Client: The target is a type II toxin-antitoxin system RelE family toxin from Rothia nasimurium: MAYKVTLSRQAEKFLDRLLVGDRNSALDIHRALKELAENPRPIGSQKLEGSKNSYRIKVKVYRVLYRIDGDRIVVEVFKIGHRREVYRGL

The starting antibody Fv, numbered sequentially along each chain: VH: EVQLVESGGALVQPGRSLRLSCAASGFTISREILHWVRQAPGKGLEWVSGISGRNGQTGYADSVKGRFTISRDNAKNSLYLQVNSLRAEDTALYYCVKDLYTLSGGIIQLSGNDYWGQGTLVTVSS VL: DIVMTQFPLSLPVTPGEPASISCRSSQSLLDSDGNLYLDWYLQKPGQSPQLLIYLSSDRASGVPDRFSGSGSGTDFTLKISRVEAEDVGVYYCMQHYNTPTFGQGTRLEIK

Backbone model:
Amino acid sequence: MAYKVTLSRQAEKFLDRLLVGDRNSALDIHRALKELAENPRPIGSQKLEGSKNSYRIKVKVYRVLYRIDGDRIVVEVFKIGHRREVYRGL
Amino acid sequence: EVQLVESGGALVQPGRSLRLSCAASGFTISREILHWVRQAPGKGLEWVSGISGRNGQTGYADSVKGRFTISRDNAKNSLYLQVNSLRAEDTALYYCVKDLYTLSGGIIQLSGNDYWGQGTLVTVSS
Amino acid sequence: DIVMTQFPLSLPVTPGEPASISCRSSQSLLDSDGNLYLDWYLQKPGQSPQLLIYLSSDRASGVPDRFSGSGSGTDFTLKISRVEAEDVGVYYCMQHYNTPTFGQGTRLEIK
């Protein structure tokens, strides 16, 4: 059963920027997103502290923060960023 | 058929500015990855700048940062390069390039080929 | 920036014979999934560059199978099994692991 993966505007902008200047990382993140569609809780996924349905995966120095909506069969990627910055404002 | 046609190259003095244009046909540029690549006469290829995705995120080679600005006009299906504070070393044939990867449906994938225009010549001479 | 170095810079060949061009990067172009971010281009006289090989070993659409690419980490090779007259031009390697950079070019010409 495949989940639909959606990206917030912040996440999409971040990936668009990486495609120009850090293509290897952009493609690694893209592959990780495809894996989330097939398995929204892959090995290495970690639930965010204090959340009900928010998770993160690691891709090199980057983090992909997402929510799982099991009722709609949707993974909502709400933030992508560098590990040192991505958690700010959560 | 994908086509890219550059224009706007000219002979100019150092310190002047030009706007290079690239008219695209056979595809819609609004979400794609596009580049400017230049080639000095008798020399090799140098990537100059790129623009990516529907959000128009950009990147620049260090040699042109702060002087060059890549942009696009989706209504005209055209890519631009504003080249300011021109120097002798900016003399080159400027190519417009459609990237090998396409952002079809918001998902990046290989398209099997890239596409290059014929180039527009910028000559910077005192 | 990743520096790309090609050898040889000039390559005279006899038609029908094989040719081999090398490219070396100043750092690895290998990602964690095994992809090598190295492409090969041919620029024929008076023409725009034409993609031959992408991701080290994959032929672009319409490229004859006499062209093949291989490589590891930092060392890459383009091979032409039998050179034809239309193969004359300058060959460039390019990395797009990060900000794209090109090798200085290899001029292939008929003896």
């Amino acid at each position: 059963m495949a989940y639909k993966v959606t990206l917030s505007r912040q996440a999409e902008k971040f990936l668009d920027r990486l495609l120009v200047g850090d293509r290897n990382s952009a493609l690694d993140i893209h592959r990780a997103l495809k894996e989330l569609a097939e398995n929204p809780r892959p090995i290495g996924s970690q639930k965010l502290e204090g959340s009900k349905n928010s998770y993160r995966i690691k891709v090199k120095v980057y983090r992909v923060l997402y929510r799982i909506d099991g009722d709609r069969i949707v993974v909502e990627v709400f933030k992508i960023g560098h590990r040192r910055e991505v958690y700010r404002g959560l | 058929e994908v086509q890219l046609v550059e224009s706007g190259g000219a002979l100019v003095q150092p310190g002047r500015s030009l706007r290079l244009s690239c008219a695209a046909s056979g595809f819609t540029i609004s979400r794609e990855i596009l580049h400017w690549v230049r080639q000095a006469p008798g020399k090799g290829l140098e990537w100059v700048s790129g623009i990516s995705g529907r959000n128009g995120q950009t990147g620049y080679a260090d040699s042109v940062k702060g002087r060059f600005t890549i942009s696009r006009d989706n209504a005209k299906n055209s890519l631009y390069l504003q080249v300011n504070s021109l120097r002798a070393e900016d003399t080159a044939l400027y190519y417009c390039v459609k990237d090998l990867y396409t952002l079809s449906g918001g998902i990046i994938q290989l398209s099997g080929n890239d596409y290059w225009g014929q180039g527009t010549l910028v000559t910077v001479s005192s | 920036d990743i520096v790309m170095t090609q050898f040889p810079l000039s390559l005279p060949v006899t038609p029908g014979e094989p040719a081999s061009i090398s490219c070396r990067s100043s750092q690895s172009l290998l990602d964690s999934d095994g992809n090598l971010y190295l492409d090969w281009y041919l620029q024929k006289p008076g023409q725009s560059p034409q993609l031959l090989i992408y991701l080290s070993s994959d032929r672009a659409s319409g490229v004859p199978d006499r062209f093949s690419g291989s490589g590891s980490g930092t060392d890459f090779t383009l091979k032409i099994s039998r050179v034809e007259a239309e193969d004359v031009g300058v060959y460039y390697c390019m990395q797009h692991y990060n900000t794209p950079t090109f090798g200085q070019g290899t001029r292939l010409e008929i003896k």

Consultant: Every structure here is computed rather than measured, as is every verdict on whether binding rises, falls or holds.

Client: With H: and L: marking heavy and light chains, and target residues unprefixed, what does the first trial, H:Tyr101Asn/L:Ser32Arg, do?

Consultant: It is predicted to bind far worse than the starting design, which remains the baseline. Originally, H:Tyr101 in CDR-H3 rests against Arg23 and Leu27, while L:Ser32 in CDR-L1 hydrogen-bonds to Asp28. The variant cannot be placed reliably on the target, so its contacts offer no explanation.

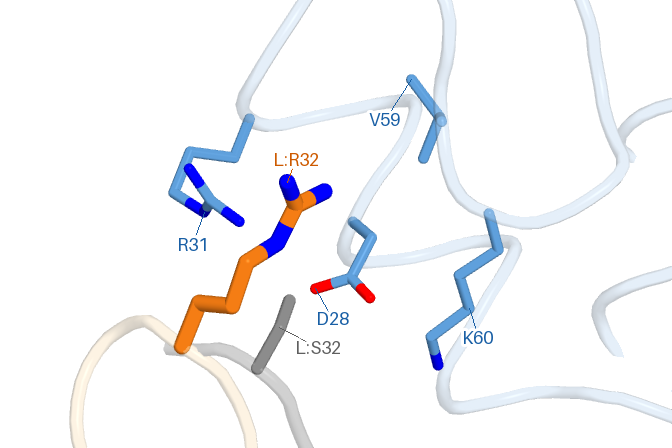
L:Ser32Arg near Asp28, Arg31 and Lys60, with the old side chain gray, the new one orange and target residues blue. Dashes in these pictures mark polar contacts in a single prediction; the text counts only contacts that most of the models share.

Client: What about L:Asp31Ser/L:Asn98Gly?

Consultant: This pair is predicted to bind worse. L:Asp31 in CDR-L1 forms a salt bridge with Arg31 but sits near the similarly charged Asp28. Serine hydrogen-bonds to Asp28 and gives up the bridge, which may be a poor trade. Position L:98 in CDR-L3 only grazes the target either way, though glycine could loosen the loop.

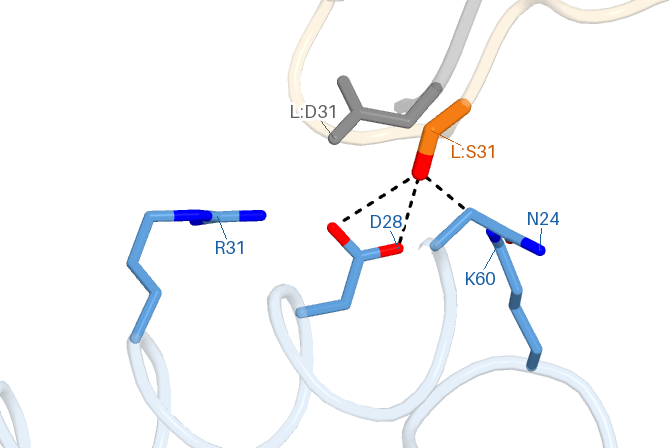
L:Asp31Ser with target Asn24, Asp28, Arg31 and Lys60.

Client: And H:Gln57Glu/L:Asn35Lys/L:Asp58Asn?

Consultant: That design is predicted to bind better and becomes the baseline. In CDR-H2, H:Glu57 keeps glutamine's packing against Lys13, Asp16 and Arg17 and adds salt bridges to both basic residues. Neither new light-chain residue makes a lasting contact, so this charge match is a likely contributor, although L:Asp31 also gains a bridge to Lys60.

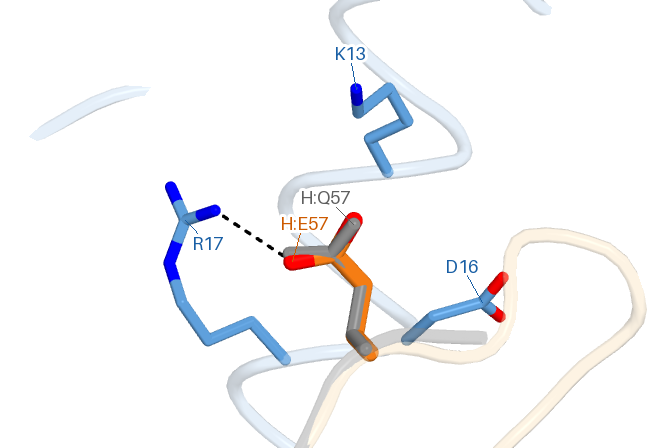
H:Gln57Glu with target Lys13, Asp16 and Arg17.

Client: How does H:Gly53Ser/H:Leu103Gln/L:Asp33Pro fare?

Consultant: It is predicted to bind far worse. H:Leu103 in CDR-H3 covers the hydrophobic Leu19, whereas glutamine hydrogen-bonds to Asp16 instead. Proline at L:33 still touches Arg31 but cannot form the salt bridge. H:Ser53 loses glycine's faint contact with Asp16. Giving up both hydrophobic packing and a charge pair probably outweighs the new bond.

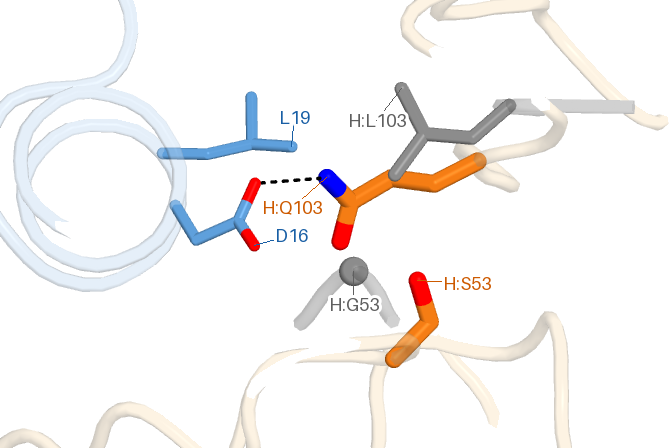
H:Leu103Gln/H:Gly53Ser with target Asp16 and Leu19.

Client: What happens with L:Tyr37Lys/L:Asn98Ser?

Consultant: The variant is predicted to bind much worse. L:Tyr37 in CDR-L1 lies against Leu27, and lysine exchanges that for a hydrogen bond to Asn24, which L:Ser98 merely brushes. Nearby, L:Tyr97 loses its backbone-to-backbone bonds with Arg23 and Asn24. A charged group seems a poor replacement for the ring beside Leu27.

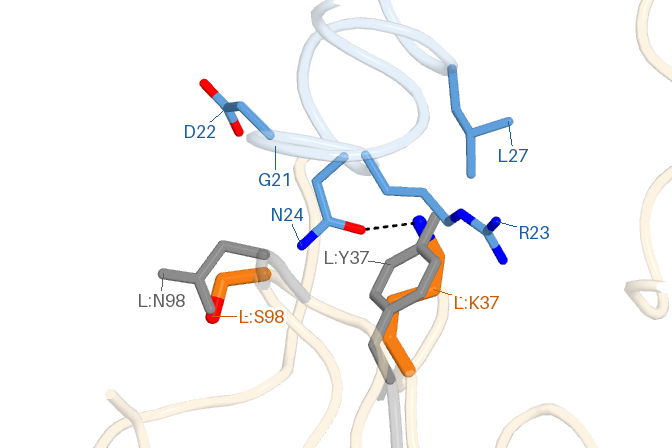
L:Tyr37Lys/L:Asn98Ser with target Gly21 through Asn24 and Leu27.

Client: And L:Tyr37Leu/L:Asn98Lys, at the same positions?

Consultant: This combination is predicted to bind better, and both substitutions join the baseline. L:Leu37 keeps the Leu27 contact and also packs against Asn24. L:Lys98 forms a salt bridge with Asp22, which asparagine scarcely reaches. Nonpolar packing and charge pairing could each help, even though L:Asp31 loses its bridge to Lys60.

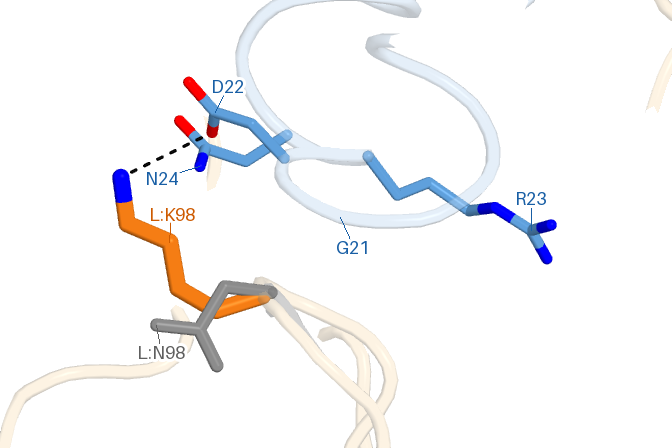
L:Asn98Lys with target Gly21, Asp22, Arg23 and Asn24.

Client: What does H:Arg54Glu/L:Leu37Pro do?

Consultant: It is predicted to bind far worse. H:Arg54 in CDR-H2 packs and pairs with Glu12, so glutamate turns an attraction into a meeting of negative charges. Proline at L:37 lets go of Asn24 and Leu27. Either change could account for the drop.

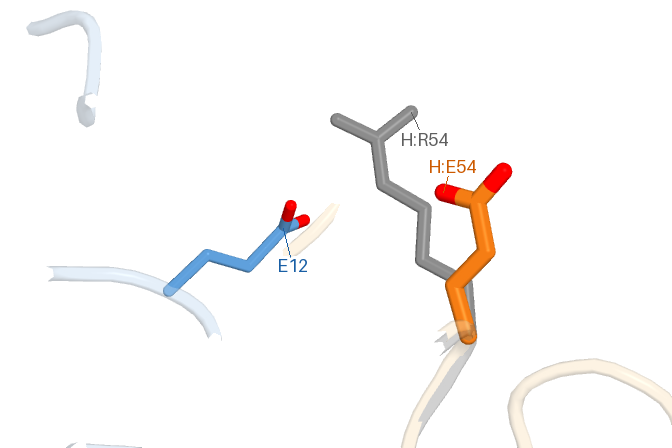
H:Arg54Glu with target Glu12.

Client: How about H:Gly53Ala/L:Asp31Glu?

Consultant: Predicted binding is worse. L:Glu31 keeps both the Arg31 bridge and the awkward proximity to Asp28. H:Ala53 makes no stable contact, while framework H:Trp47 leaves Val20 and H:Ser52 loses its bond to the Asp16 backbone. Those losses also accompany serine at H:53, so a side chain there may shift CDR-H2.

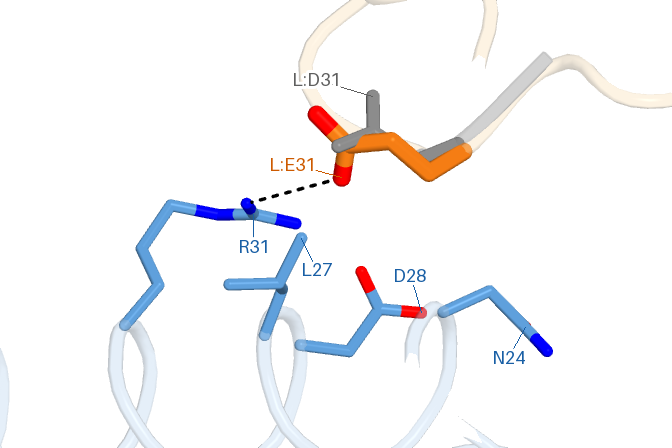
L:Asp31Glu with target Asn24, Leu27, Asp28 and Arg31.

Client: What comes of H:Arg54Tyr/L:Asp31Gln/L:Tyr97Gln?

Consultant: The design is predicted to bind far worse. H:Tyr54 still lies against Glu12, but without a salt bridge. L:Gln31 trades the Arg31 bridge for bonds to Asn24 and contact with Leu27. In CDR-L3, L:Gln97 retains the backbone pairing but loses tyrosine's other bonds to Asn24. The two missing charge pairs are plausible causes.

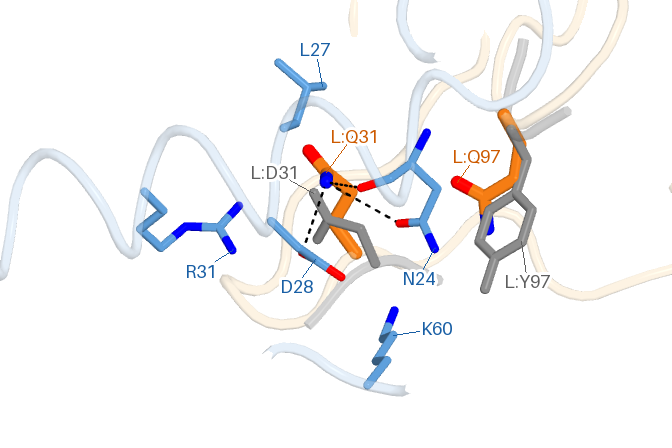
L:Tyr97Gln/L:Asp31Gln with target Asn24, Leu27, Asp28 and Arg31.

Client: And H:Gly50Ala/H:Asp99Asn?

Consultant: It is predicted to bind about as well, so the baseline stays. Asparagine at H:99 in CDR-H3 gives up the salt bridge to Arg23. Alanine at H:50 in CDR-H2 packs against Val20, which glycine hardly reaches, and H:Ile33 gains contact there as H:Trp47 withdraws. Gains and losses may cancel, or the bridge may matter little.

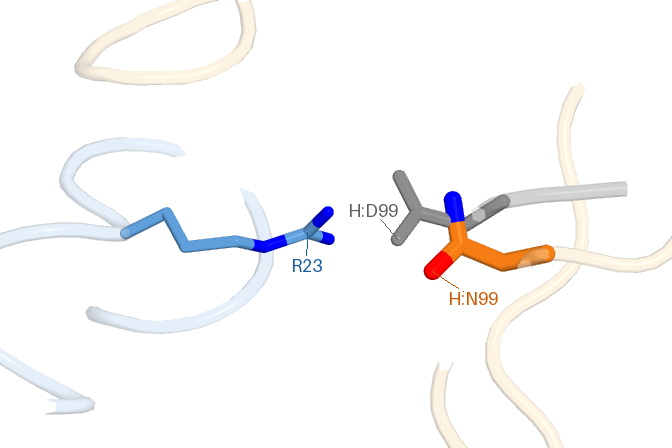
H:Asp99Asn with target Arg23.

Client: Where does L:Asp31Asn/L:Ser56Ala land?

Consultant: This pair is predicted to bind better and is carried forward. Asparagine is about the size of aspartate but neutral, and it can donate hydrogen bonds. L:Asn31 replaces the Arg31 bridge and the repulsion from Asp28 with hydrogen bonds to both, plus the side chain and backbone of Asn24. That network is the likelier cause, since L:56 in CDR-L2 has no steady contact before or after.

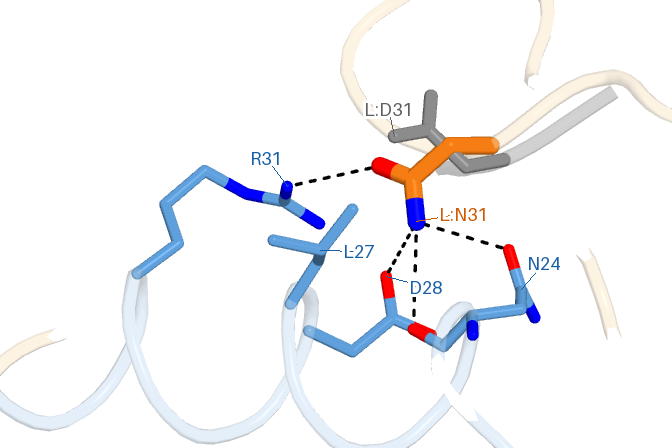
L:Asp31Asn with target Asn24, Leu27, Asp28 and Arg31.

Client: What about H:Glu32Tyr/L:His96Asn?

Consultant: It is predicted to bind better, making it the new baseline. L:Asn96 in CDR-L3 settles against Arg23, which histidine only skims. Neither residue at H:32 in CDR-H1 holds the target, but an indirect effect is possible: neighbouring H:Ile33 gains contact with Val20, and H:Arg54 adds a bridge to Asp16. The credit cannot be divided.

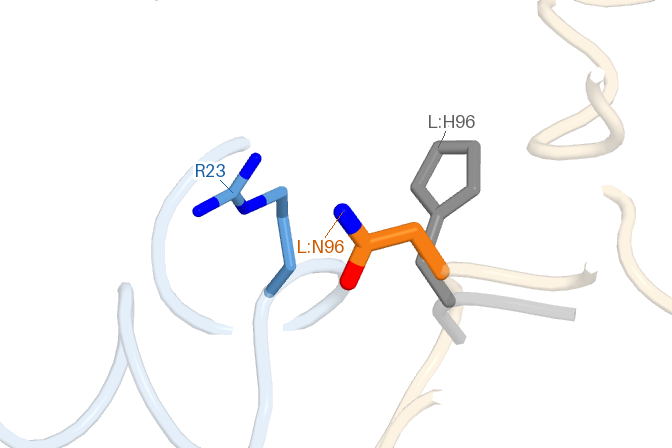
L:His96Asn with target Arg23.

Client: How does H:Ile51Val/H:Glu57Ile/L:Tyr97Phe compare?

Consultant: That trio is predicted to bind worse. H:Ile57 preserves the packing but loses the Arg17 salt bridge. L:Phe97, lacking tyrosine's hydroxyl, drops a hydrogen bond to Asn24. H:51 stays at the edge of Val20, and H:Arg54 loses its Asp16 bridge. Packing alone apparently cannot replace these polar contacts.

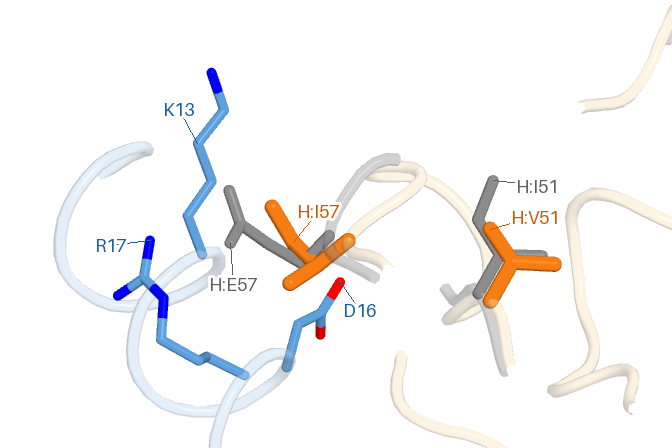
H:Glu57Ile/H:Ile51Val with target Lys13, Asp16 and Arg17.

Client: And H:Ile51Leu/H:Gly106Ser/L:Ser32Asp?

Consultant: Predicted binding is essentially unchanged, and the baseline stands. In CDR-H3, H:Ser106 turns glycine's glancing contacts into packing against the strand residues Val5 and Leu7, with a bond to the Val5 backbone. L:Asp32 loses serine's bonds to Asp28 and Arg31 and puts negative charge near Asp28, but pairs with Lys60. H:Leu51 remains peripheral. The effects may offset one another.

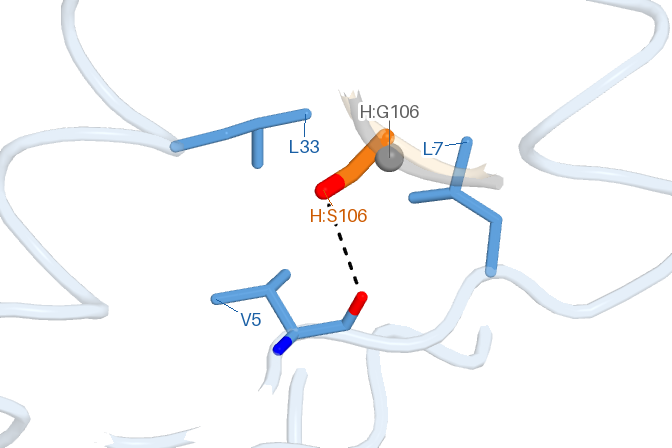
H:Gly106Ser with target Val5, Leu7 and Leu33.

Client: What is the verdict on H:Asn55Lys/L:Ser32Glu?

Consultant: It is predicted to bind far worse. H:Asn55 in CDR-H2 hydrogen-bonds to Glu12 and Asp16. Lysine offers a Glu12 bridge and a backbone bond to Asp16 instead, while H:Ser52 loses its Asp16 bond. L:Glu32 gives up the Arg31 bond and presses its charge against Asp28, without the Lys60 bridge that aspartate makes. Both the disturbed network and the repulsion could hurt.

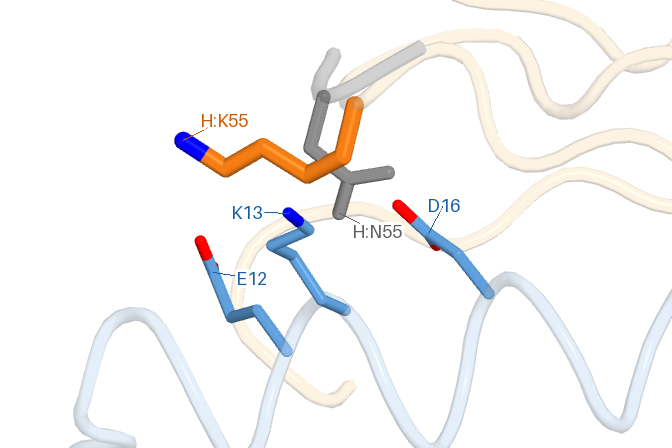
H:Asn55Lys with target Glu12, Lys13 and Asp16.

Client: What happens with H:Glu57Asp/H:Gly106Gln/L:Tyr97Pro?

Consultant: This variant is predicted to bind much worse. H:Asp57 keeps the charge but seems too short: it still touches Arg17, yet loses that bridge and the packing against Lys13 and Asp16. L:Pro97 retains the backbone pairing but drops tyrosine's additional Asn24 bond. H:Gln106 gains packing against Val5 and Leu7, apparently too little to compensate.

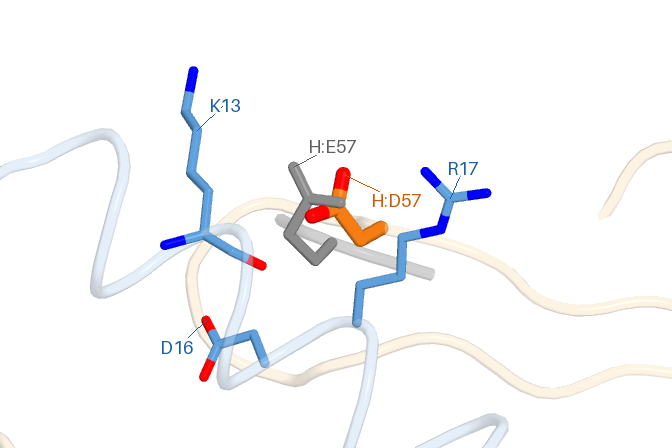
H:Glu57Asp with target Lys13, Asp16 and Arg17.

Client: How about H:His35Glu/H:Tyr101Met?

Consultant: The pair is predicted to bind worse. Tyrosine at H:101 spans Arg23 and Leu27, whereas methionine holds only Arg23, suggesting that the broad ring matters. H:Glu35 in CDR-H1, like histidine, hardly reaches Arg23 and forms no salt bridge. L:Asn31 also loses its bond to Arg31.

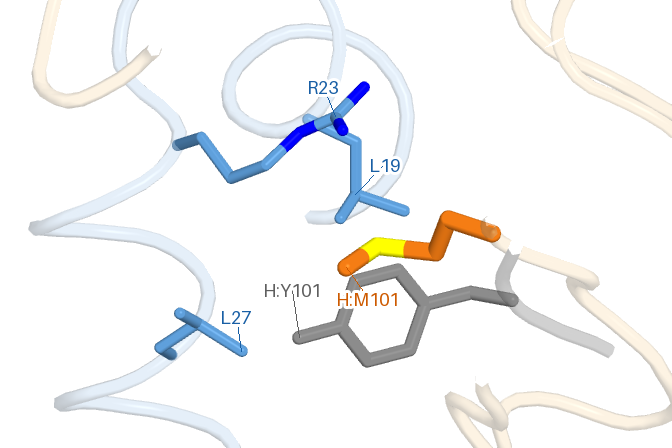
H:Tyr101Met with target Leu19, Arg23 and Leu27.

Client: And H:Arg54Asn/H:Ile107Thr?

Consultant: It is predicted to bind worse. H:Arg54 bridges both Glu12 and Asp16, which the short, neutral asparagine only brushes, and H:Ser52 loses its Asp16 bond. Position H:107 in CDR-H3 is marginal to His30 either way, so losing arginine is the likelier cause.

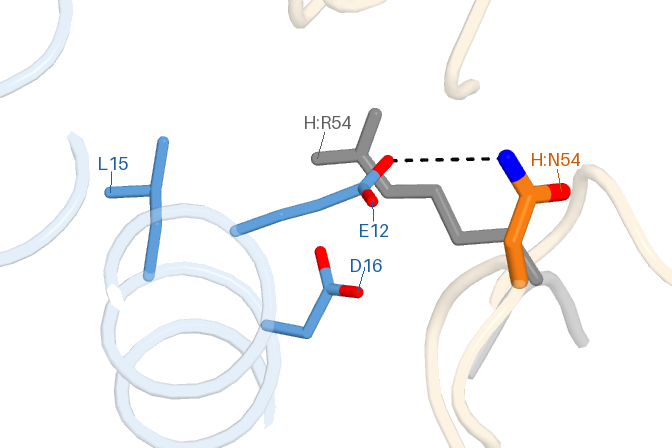
H:Arg54Asn with target Glu12, Leu15 and Asp16.

Client: Which design is best overall?

Consultant: The one carrying H:Glu32Tyr/H:Gln57Glu and L:Asp31Asn/L:Asn35Lys/L:Tyr37Leu/L:Ser56Ala/L:Asp58Asn/L:His96Asn/L:Asn98Lys. It is predicted to bind far better than the start, with a confidently modelled interface.

Its sequence: VH: EVQLVESGGALVQPGRSLRLSCAASGFTISRYILHWVRQAPGKGLEWVSGISGRNGETGYADSVKGRFTISRDNAKNSLYLQVNSLRAEDTALYYCVKDLYTLSGGIIQLSGNDYWGQGTLVTVSS VL: DIVMTQFPLSLPVTPGEPASISCRSSQSLLNSDGKLLLDWYLQKPGQSPQLLIYLASNRASGVPDRFSGSGSGTDFTLKISRVEAEDVGVYYCMQNYKTPTFGQGTRLEIK

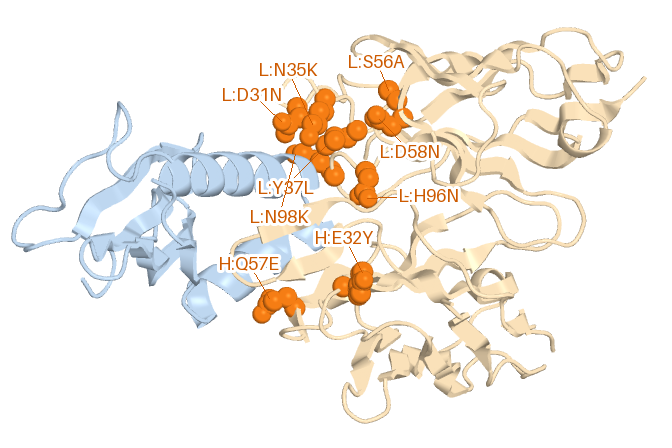
The whole final complex, with the target pale blue, the binder pale orange and side chains that differ from the start as orange spheres.

Client: So what does this target want from a binder?

Consultant: Every trial combines substitutions, so preferences at single positions are inferences. The predictions favor long, complementary charges: H:Arg54 for Glu12 and Asp16, H:Glu57 for Arg17, and L:Asp33 for Arg31. L:Lys98 is less certain, as its Asp22 bridge is not among the final contacts.

They favor nonpolar surfaces over the hydrophobic residues, with H:Leu103 on Leu19, and H:Tyr101 and L:Leu37 on Leu27. H:Ile33 and H:Trp47 on Val20, and H:Ile108 on Leu15, Leu19 and His30, complete that cover but are never varied. Compact, neutral polar residues suit the charged patches: L:Asn31 and L:Ser32 at Asp28 and Arg31, H:Ser52 and H:Asn55 at Asp16, and L:Asn96 at Arg23. L:Tyr97 holds Asn24 through both backbone and side chain.

The predictions lean against replacing H:Arg54, shortening or neutralizing H:Glu57, enlarging H:Gly53, putting lysine or proline at L:37, and bringing uncompensated negative charge near Asp28.